# Shaping a helical minibinder against a HicA family toxin

The target is a HicA family toxin from a type II toxin-antitoxin system, or a domain of it: MGFCTREKVIKALVLLGFRLVRVHEHIVMIRENADGTRTPLTLPNHHPIKGSTLRTICTQPGISRSEFLEAYNQT

The starting design is a 92-residue minibinder: MSKKLSKEELYEMIRELWDDIDELLDELMDNGGDPEEIGRKMARKFRRVLKNLREAKMPSYLIEDMELLAKGFADFFRREYGIELNFLEEEQ

Here is the predicted structure of the unmutated complex.
């Protein structure tokens, strides 16, 4: 995966349970977990998004490569 | 530090931080990098960026966004490696 559009990355994260909180220089998203905890996520607000940056984004909340790709391929 | 950083230079420093994180994770995950050494380097880079943003009195939301990113990686090192790291401030 070389480059992804910002829009598709956001859509994939929405499918994984995240919702938007803030859109400025960065995009901040949050997921409400079943146990009552919340998992935040920060990504850069520019495109394209490189594959290495996707790993950095997914590492924060512990999303695996396979989980992300499964969601991304539905967008 | 004798020079004031312009707003453009501060945003460039943030972009460079993202690239540095990408490279450090590549070293950690693909190239056998030592988690403790990589974590300390990453934490130091975050502390430097946050210090500069605070001294320049950049908008609170920007500083908060960077603090959330820092906390995400502090949590990652604790979860995956059992390493506690200070990403947010220099200790006195």
């Amino acid at each position: 995966m070389g480059f992804c559009t910002r829009e598709k990355v956001i859509k994939a994260l929405v499918l994984l349970g995240f919702r938007l909180v803030r859109v400025h220089e960065h995009i901040v998203m949050i997921r409400e977990n079943a146990d009552g905890t919340r998992t935040p996520l920060t990504l850069p607000n520019h495109h394209p998004i490189k594959g290495s940056t996707l790993r950095t984004i997914c590492t924060q909340p512990g999303i695996s490569r396979s989980e992300f790709l499964e969601a991304y391929n539905q967008t | 530090m004798s020079k004031k950083l312009s707003k453009e230079e501060l945003y460039e420093m943030i972009r460079e931080l993202w690239d540095d994180i990408d490279e450090l994770l590549d070293e950690l995950m693909d190239n056998g990098g030592d988690p403790e050494e990589i974590g300390r380097k990453m934490a130091r880079k975050f502390r430097r960026v946050l210090k500069n943003l605070r001294e320049a009195k950049m908008p609170s939301y920007l500083i908060e966004d960077m603090e959330l990113l820092a906390k995400g990686f502090a949590d990652f090192f604790r979860r995956e490696y059992g390493i506690e790291l200070n990403f947010l401030e220099e200790e006195q």

The site has two parts. A target helix presents Ser52, Thr53, Arg55, Thr56, Thr59 and Gln60, while neighbouring strands and loops present Arg22, His24, Glu25, His26, Val28 and the stretch from Pro40 to Pro44. The binder meets this surface with its first and third helices.

All structures and effects reported here come from computational prediction, not from measurement. Each variant is built on and compared with the incumbent, the best design up to that point.

## 1. Binder positions 26 and 75

Predicted binding by the variant with Asp26 to Glu and Asp75 to Ser surpasses that of the starting design. Asp26, on the first helix, forms a salt bridge with target Arg55, whereas the longer Glu only grazes it. Position 75, on the third helix, has no lasting contact in either form. These contacts do not explain the gain. Both changes are carried forward.

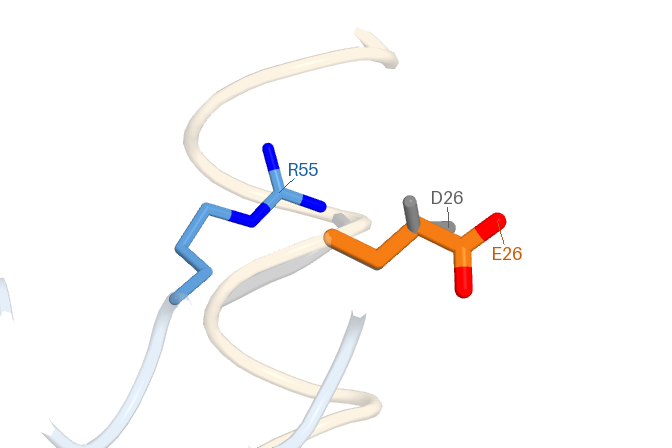
Asp26 to Glu beside target Arg55, with the old side chain in gray, the new one in orange and target residues in blue. In every panel, a dashed line is a polar contact in that particular model; the text counts only contacts that most of the models share.

## 2. Binder positions 11 and 65

Against the target, the variant with Tyr11 to Pro and Asp65 to Ser is predicted to perform worse than the incumbent. Pro11, a poor fit for a helix, loses the tyrosine's hydrogen bond and packing with target Glu25, and binder Tyr61 lets go of that residue too. On the third helix, Ser65 hydrogen-bonds to target His26 but gives up the salt bridge to target Arg22 and contact with Val28. Either change could be responsible, and neither is kept.

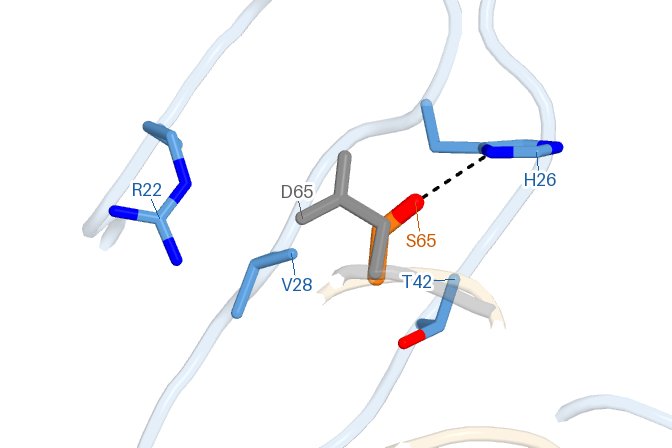
Asp65 to Ser among target Arg22, His26, Val28 and Thr42.

## 3. Binder positions 11, 25 and 79

With Tyr11 to Trp, Leu25 to His and Arg79 to Leu, the computed verdict on binding is a large decline. Trp11 still lies against target Glu25, but without the hydrogen bond. Leu25, on the first helix, covers target Thr56 and Thr59; the more polar His leaves Thr56, touches Arg55 and hydrogen-bonds to Thr59. Leu79 cannot supply the arginine's hydrogen bond to the Thr59 backbone. The cost may be shared, and the incumbent stands.

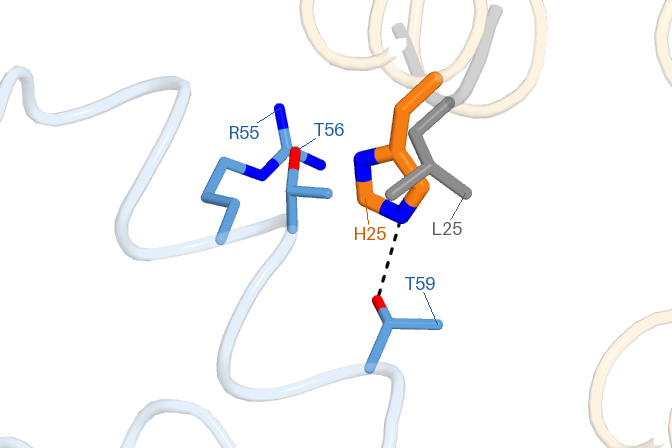
Leu25 to His opposite target Arg55, Thr56 and Thr59.

## 4. Binder positions 3, 21 and 48

Binding is modelled for Lys3 to Glu, Ile21 to Val and Arg48 to Lys, which together neither help nor hurt. Positions 3 and 48, in a loop and the second helix, make no regular target contact. Val21, one carbon smaller than Ile, keeps only a faint touch on target Thr56, suggesting that this packing has some slack. The changes are not adopted.

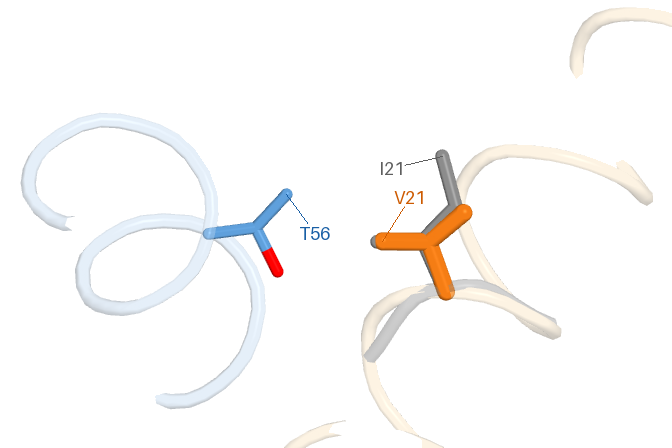
Ile21 to Val next to target Thr56.

## 5. Binder positions 29, 68 and 76

The combination of Met29 to Tyr, Leu68 to Ile and Phe76 to Ala is predicted to make the binder superior to the incumbent. Tyr29 rests on target Arg55 as Met did, offering a flat ring to the arginine. Ile68 keeps the nonpolar contacts with target Val28 and Pro40 and adds Leu41. Ala76 nearly withdraws from target Thr59, while binder Leu25 shifts from Thr59 to Arg55. A closer fit on the strands is plausible, but no change can be credited alone. All three are carried forward.

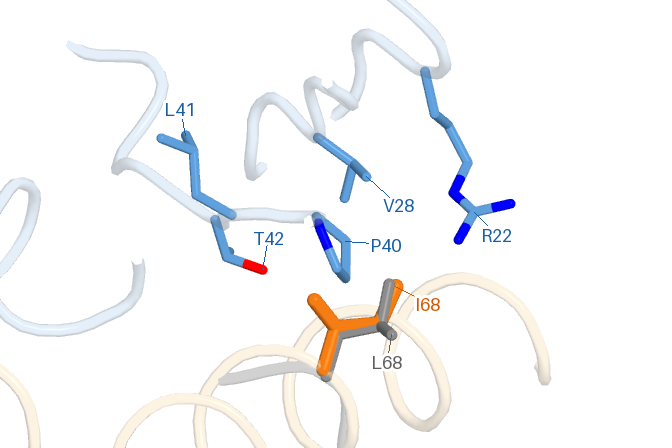
Leu68 to Ile with target Arg22, Val28, Pro40, Leu41 and Thr42.

## 6. Binder positions 18 and 61

Modelled binding by the variant with Trp18 to Thr and Tyr61 to Leu trails far behind that of the incumbent. Trp18 reaches from the first helix across both parts of the site, hydrogen-bonding to target His26 and packing against Thr42, Leu43, Pro44, Thr53 and Thr56. The small Thr holds none of these. Leu61 retains target Arg22 but loses His24 and Glu25. Removal of the broad indole ring is the likelier cause, though it is not isolated. The variant is set aside.

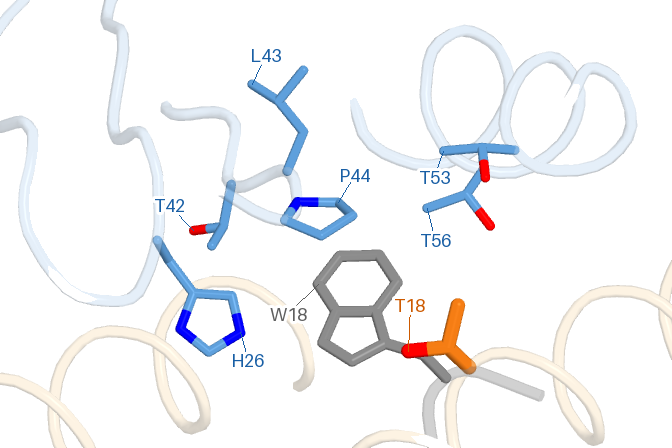
Trp18 to Thr amid target His26, Thr42, Leu43, Pro44, Thr53 and Thr56.

## 7. Binder position 69

Against the target, the Leu69 to Thr variant is expected to perform worse than the incumbent. Leu69, on the third helix, packs against target Thr42 and Gln60. Thr makes a hydrogen bond to Thr42 instead and no longer reaches Gln60, while binder Trp18 loses touch with Thr42 and Thr53. This single change suggests that nonpolar filling is worth more here than a hydrogen bond. Leu69 stays.

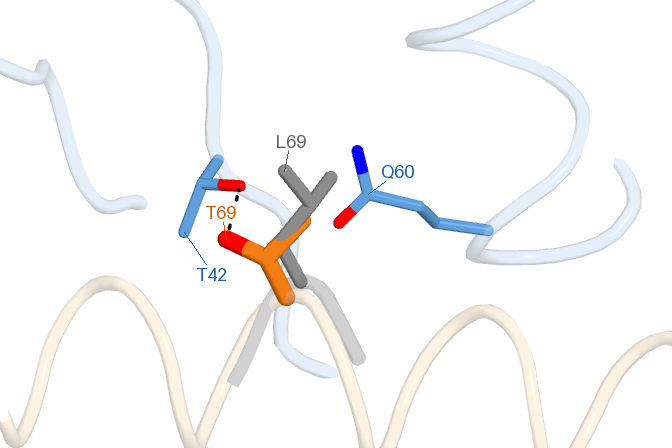
Leu69 to Thr with target Thr42 and Gln60.

## 8. Binder positions 14, 25 and 79

For Ile14 to Asn, Leu25 to Phe and Arg79 to Thr, the predicted verdict is much poorer binding. Asn14 turns a marginal contact with target His26 into a hydrogen bond, but binder Trp18 loses its own bond to that histidine, and Tyr11 leaves target Glu25. The bulkier Phe25 trades target Arg55 for Thr59 while keeping Thr56. Thr79 drops the bond to the Thr59 backbone. The new polar contact may merely displace an existing one, and nothing is retained.

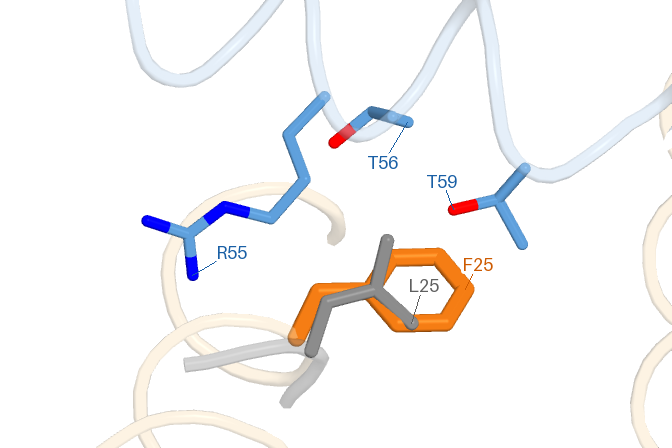
Leu25 to Phe facing target Arg55, Thr56 and Thr59.

## 9. Binder positions 29 and 65

Binding is computed for Tyr29 to Met with Asp65 to Glu, a pairing that hurts it. Met29 still packs against target Arg55. Glu65 preserves the charge, yet hydrogen-bonds to the side chain and backbone of target His26, abandoning Arg22 and Val28. Binder Tyr61 also loses Arg22. The shorter Asp appears better placed for the salt bridge, although the reversion at 29 may contribute. The incumbent remains.

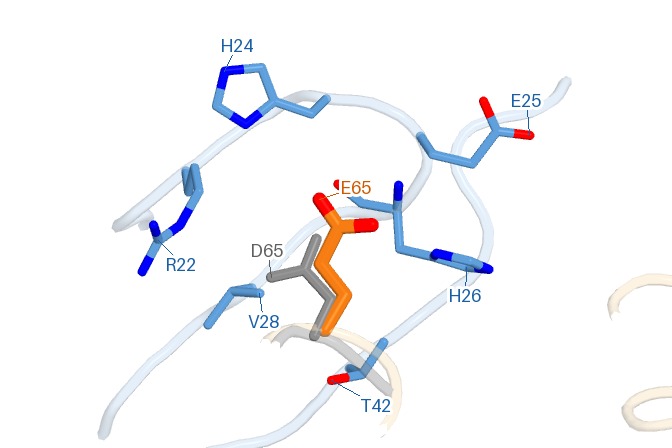
Asp65 to Glu near target Arg22, His24, Glu25, His26, Val28 and Thr42.

## 10. Binder position 73

In terms of predicted binding, Phe73 to Leu makes the design superior to the incumbent. From the third helix, Phe touches target Thr56, Thr59 and Gln60, while Leu keeps Thr59 and Gln60. Meanwhile, binder Asp22 gains packing against target Thr53, and Leu25 returns from Arg55 to Thr59. The smaller hydrophobic side chain probably lets the first helix settle more comfortably onto the target helix. The change is carried forward.

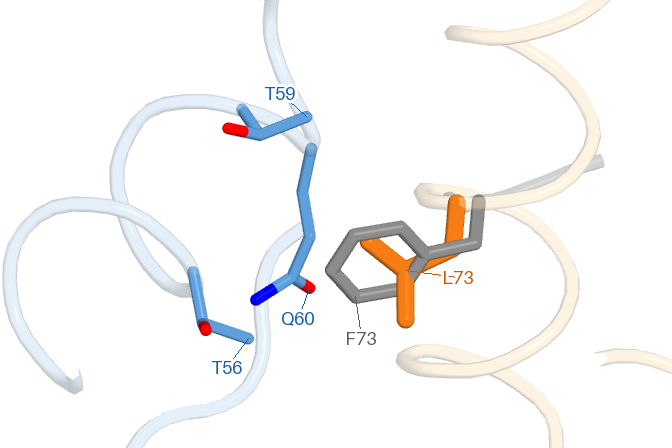
Phe73 to Leu beside target Thr56, Thr59 and Gln60.

## 11. Binder positions 21, 29 and 65

Expected binding by the variant with Ile21 to Tyr, Tyr29 to Leu and Asp65 to Ile falls far short of the incumbent's. No reliable arrangement of the complex emerges, so the new contacts are unknown. Tyr21 might crowd target Thr56, Leu29 removes the ring from target Arg55, and Ile65 has no charge to offer target Arg22. The changes are dropped.

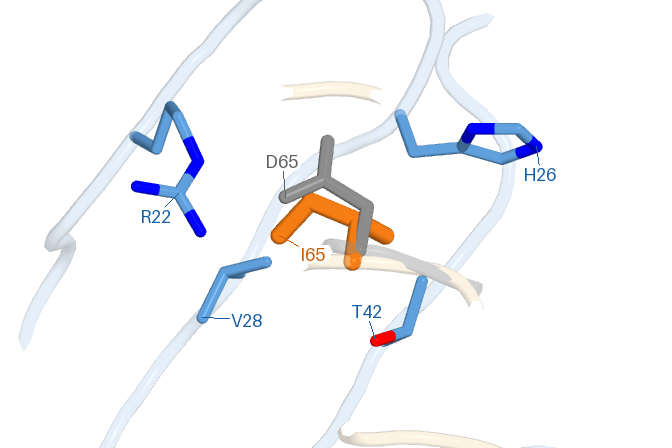
Asp65 to Ile, overlaid on the earlier design's pose, with target Arg22, His26, Val28 and Thr42.

## 12. Binder positions 22 and 64

The variant with Asp22 to Phe and Glu64 to Lys is predicted to perform far worse against the target than the incumbent. Its placement is too uncertain for contacts to be read. In the incumbent, Asp22 hydrogen-bonds to the hydroxyl-bearing target residues Ser52, Thr53 and Thr56, a role Phe cannot fill. Glu64 forms a salt bridge with target Arg22, which Lys would be expected to repel. Either could be disruptive, and both are discarded.

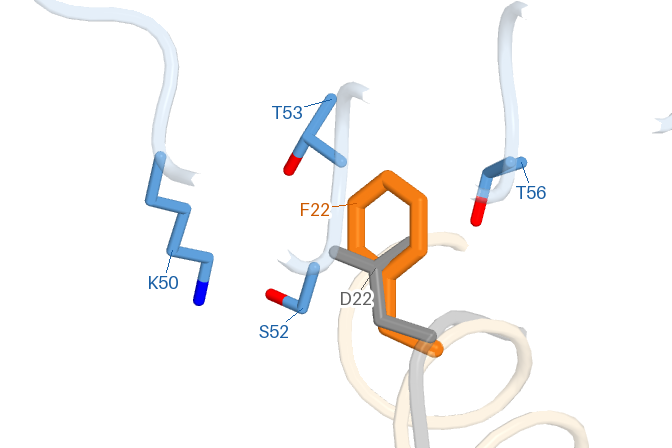
Asp22 to Phe, overlaid on the earlier design's pose, with target Lys50, Ser52, Thr53 and Thr56.

## 13. Binder position 22

For Asp22 to Asn, the computed verdict is that binding holds steady. The amide keeps hydrogen bonds to target Thr53 and Thr56, and touches Ser52 without bonding to it. Compact shape and hydrogen bonding therefore seem to matter more here than negative charge. The incumbent keeps Asp.

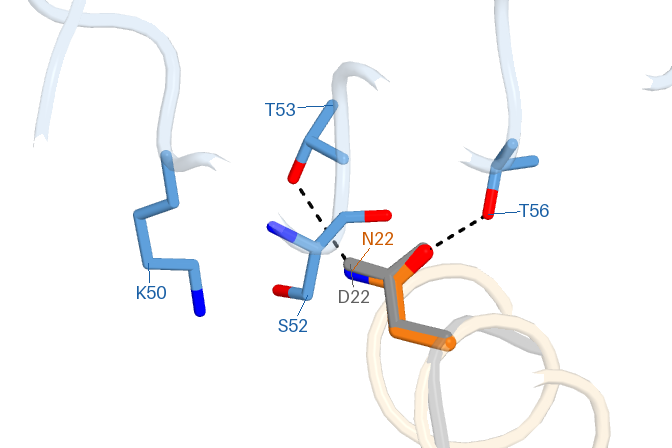
Asp22 to Asn among target Lys50, Ser52, Thr53 and Thr56.

## 14. Binder positions 26, 65 and 68

Binding is predicted for Glu26 to Asp, Asp65 to Val and Ile68 to Val, which together hurt it badly. Asp26 restores its salt bridge to target Arg55. However, Val65 keeps only packing with target His26, losing the Arg22 salt bridge and a backbone hydrogen bond to Thr42. Neither valine reaches target Val28. A weakened hold on the strands is the likely explanation, and the variant is not kept.

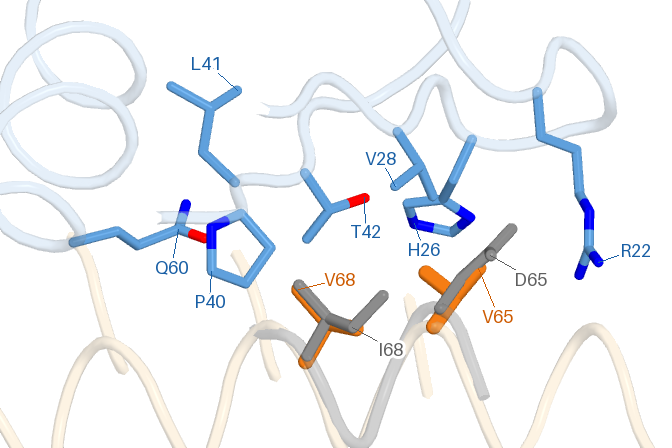
Ile68 to Val and Asp65 to Val with target Arg22, His26, Val28, Pro40, Leu41, Thr42 and Gln60.

## 15. Binder positions 29 and 62

In modelled binding, Tyr29 to His with Leu62 to Ser leaves the binder on par with the incumbent. His29 keeps a ring against target Arg55 and adds a hydrogen bond. Leu62 scarcely meets target His26, whereas Ser62 bonds to target Glu25, which loses its hydrogen bonds from binder Tyr11 and Tyr61. That exposed loop appears to accept alternative partners. The incumbent is unchanged.

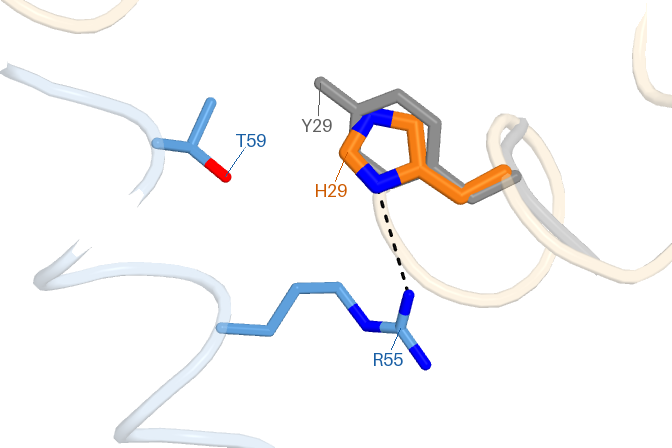
Tyr29 to His beside target Arg55 and Thr59.

## 16. Binder positions 30, 68 and 73

Computed binding by the variant with Asp30 to Ser, Ile68 to Phe and Leu73 to Ala lags well behind that of the incumbent. Ser30 loses the salt bridge to target Arg55, though binder Glu26 forms one instead. Phe68, despite its size, misses target Leu41. Ala73 reaches neither Thr59 nor Gln60 of the target, and binder Trp18 and Asp22 both lose target Thr53. Trimming position 73 this far may leave a gap, but the effects cannot be separated. None of the changes is kept.

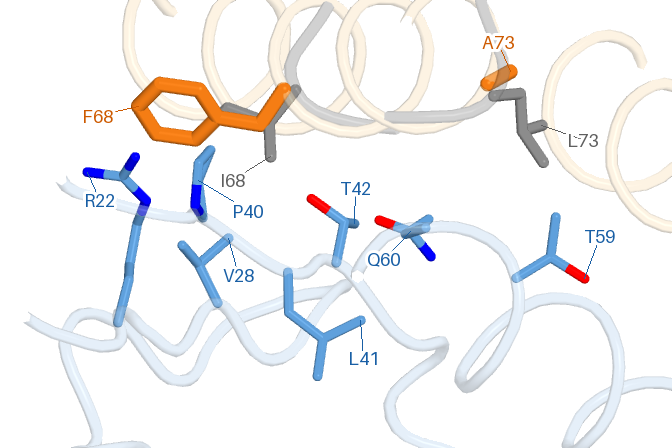
Ile68 to Phe and Leu73 to Ala with target Arg22, Val28, Pro40, Leu41, Thr42, Thr59 and Gln60.

## 17. Binder positions 14, 25 and 65

Against the target, the variant with Ile14 to His, Leu25 to Gln and Asp65 to Gln is predicted to fare far worse than the incumbent. His14, like Ile, only brushes target His26. Gln25 replaces packing on target Thr56 and Thr59 with hydrogen bonds and leans on Arg55. Gln65 bonds to target His26 but loses Arg22 and Val28. The added hydrogen bonds apparently fail to repay the lost packing and salt bridge, so the incumbent stands.

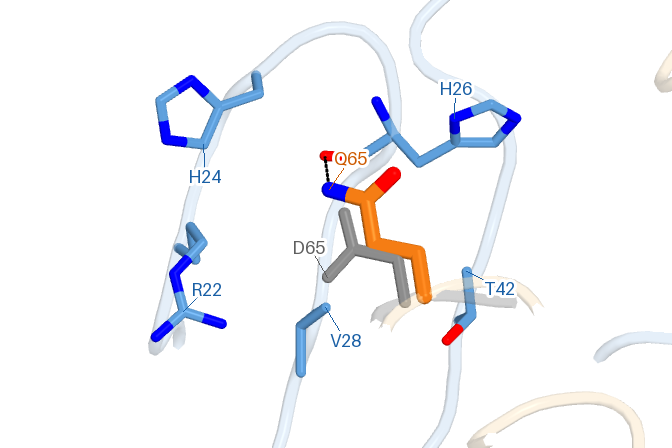
Asp65 to Gln near target Arg22, His24, His26, Val28 and Thr42.

## The final design

The best design overall is variant 10, which carries Asp26 to Glu, Met29 to Tyr, Leu68 to Ile, Phe73 to Leu, Asp75 to Ser and Phe76 to Ala. It is predicted to bind far better than the starting design, and its interface is modelled with confidence.

Its sequence is: MSKKLSKEELYEMIRELWDDIDELLEELYDNGGDPEEIGRKMARKFRRVLKNLREAKMPSYLIEDMEILAKGLASAFRREYGIELNFLEEEQ

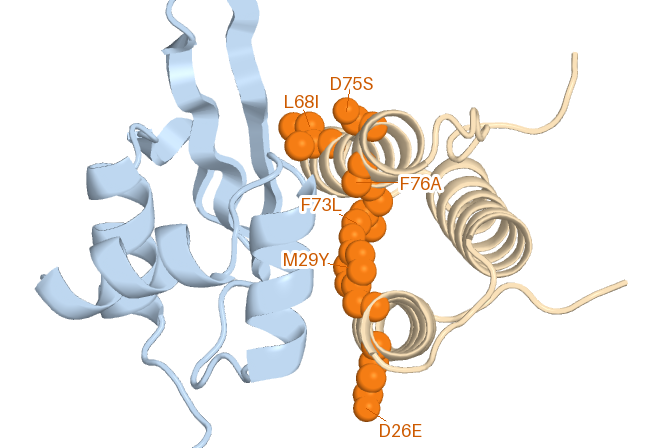
The whole final complex, with the target in pale blue, the binder in pale orange and side chains that differ from the start as orange spheres.

## What this target wants

The predictions favor a nonpolar centre of well-fitted side chains. Binder Trp18 spans the target's strands and helix, Leu25 covers its threonines, and Ile68 lies on its strands. Single changes give the clearest evidence: Leu is preferred to Thr at 69 and to Phe at 73.

Around this centre, the predictions favor a compact hydrogen-bonding residue, Asp or Asn, at binder position 22, facing target Ser52, Thr53 and Thr56. The best design also sets Glu64 and Asp65 against target Arg22, Asp19 against Lys50, Asp30 and the Tyr29 ring against Arg55, and Arg79 against the Thr59 backbone. Tyr11 and Tyr61 meet target Glu25, though their hydrogen bonds seem replaceable.

Every variant that replaces Trp18, Leu25, Asp65 or Arg79 is predicted to bind worse, always alongside other changes, so keeping them is prudent rather than proven. The predictions also discourage Ala at 73, a bulky ring at 22, positive charge opposite target Arg22, and, above all, trading nonpolar packing for extra hydrogen bonds.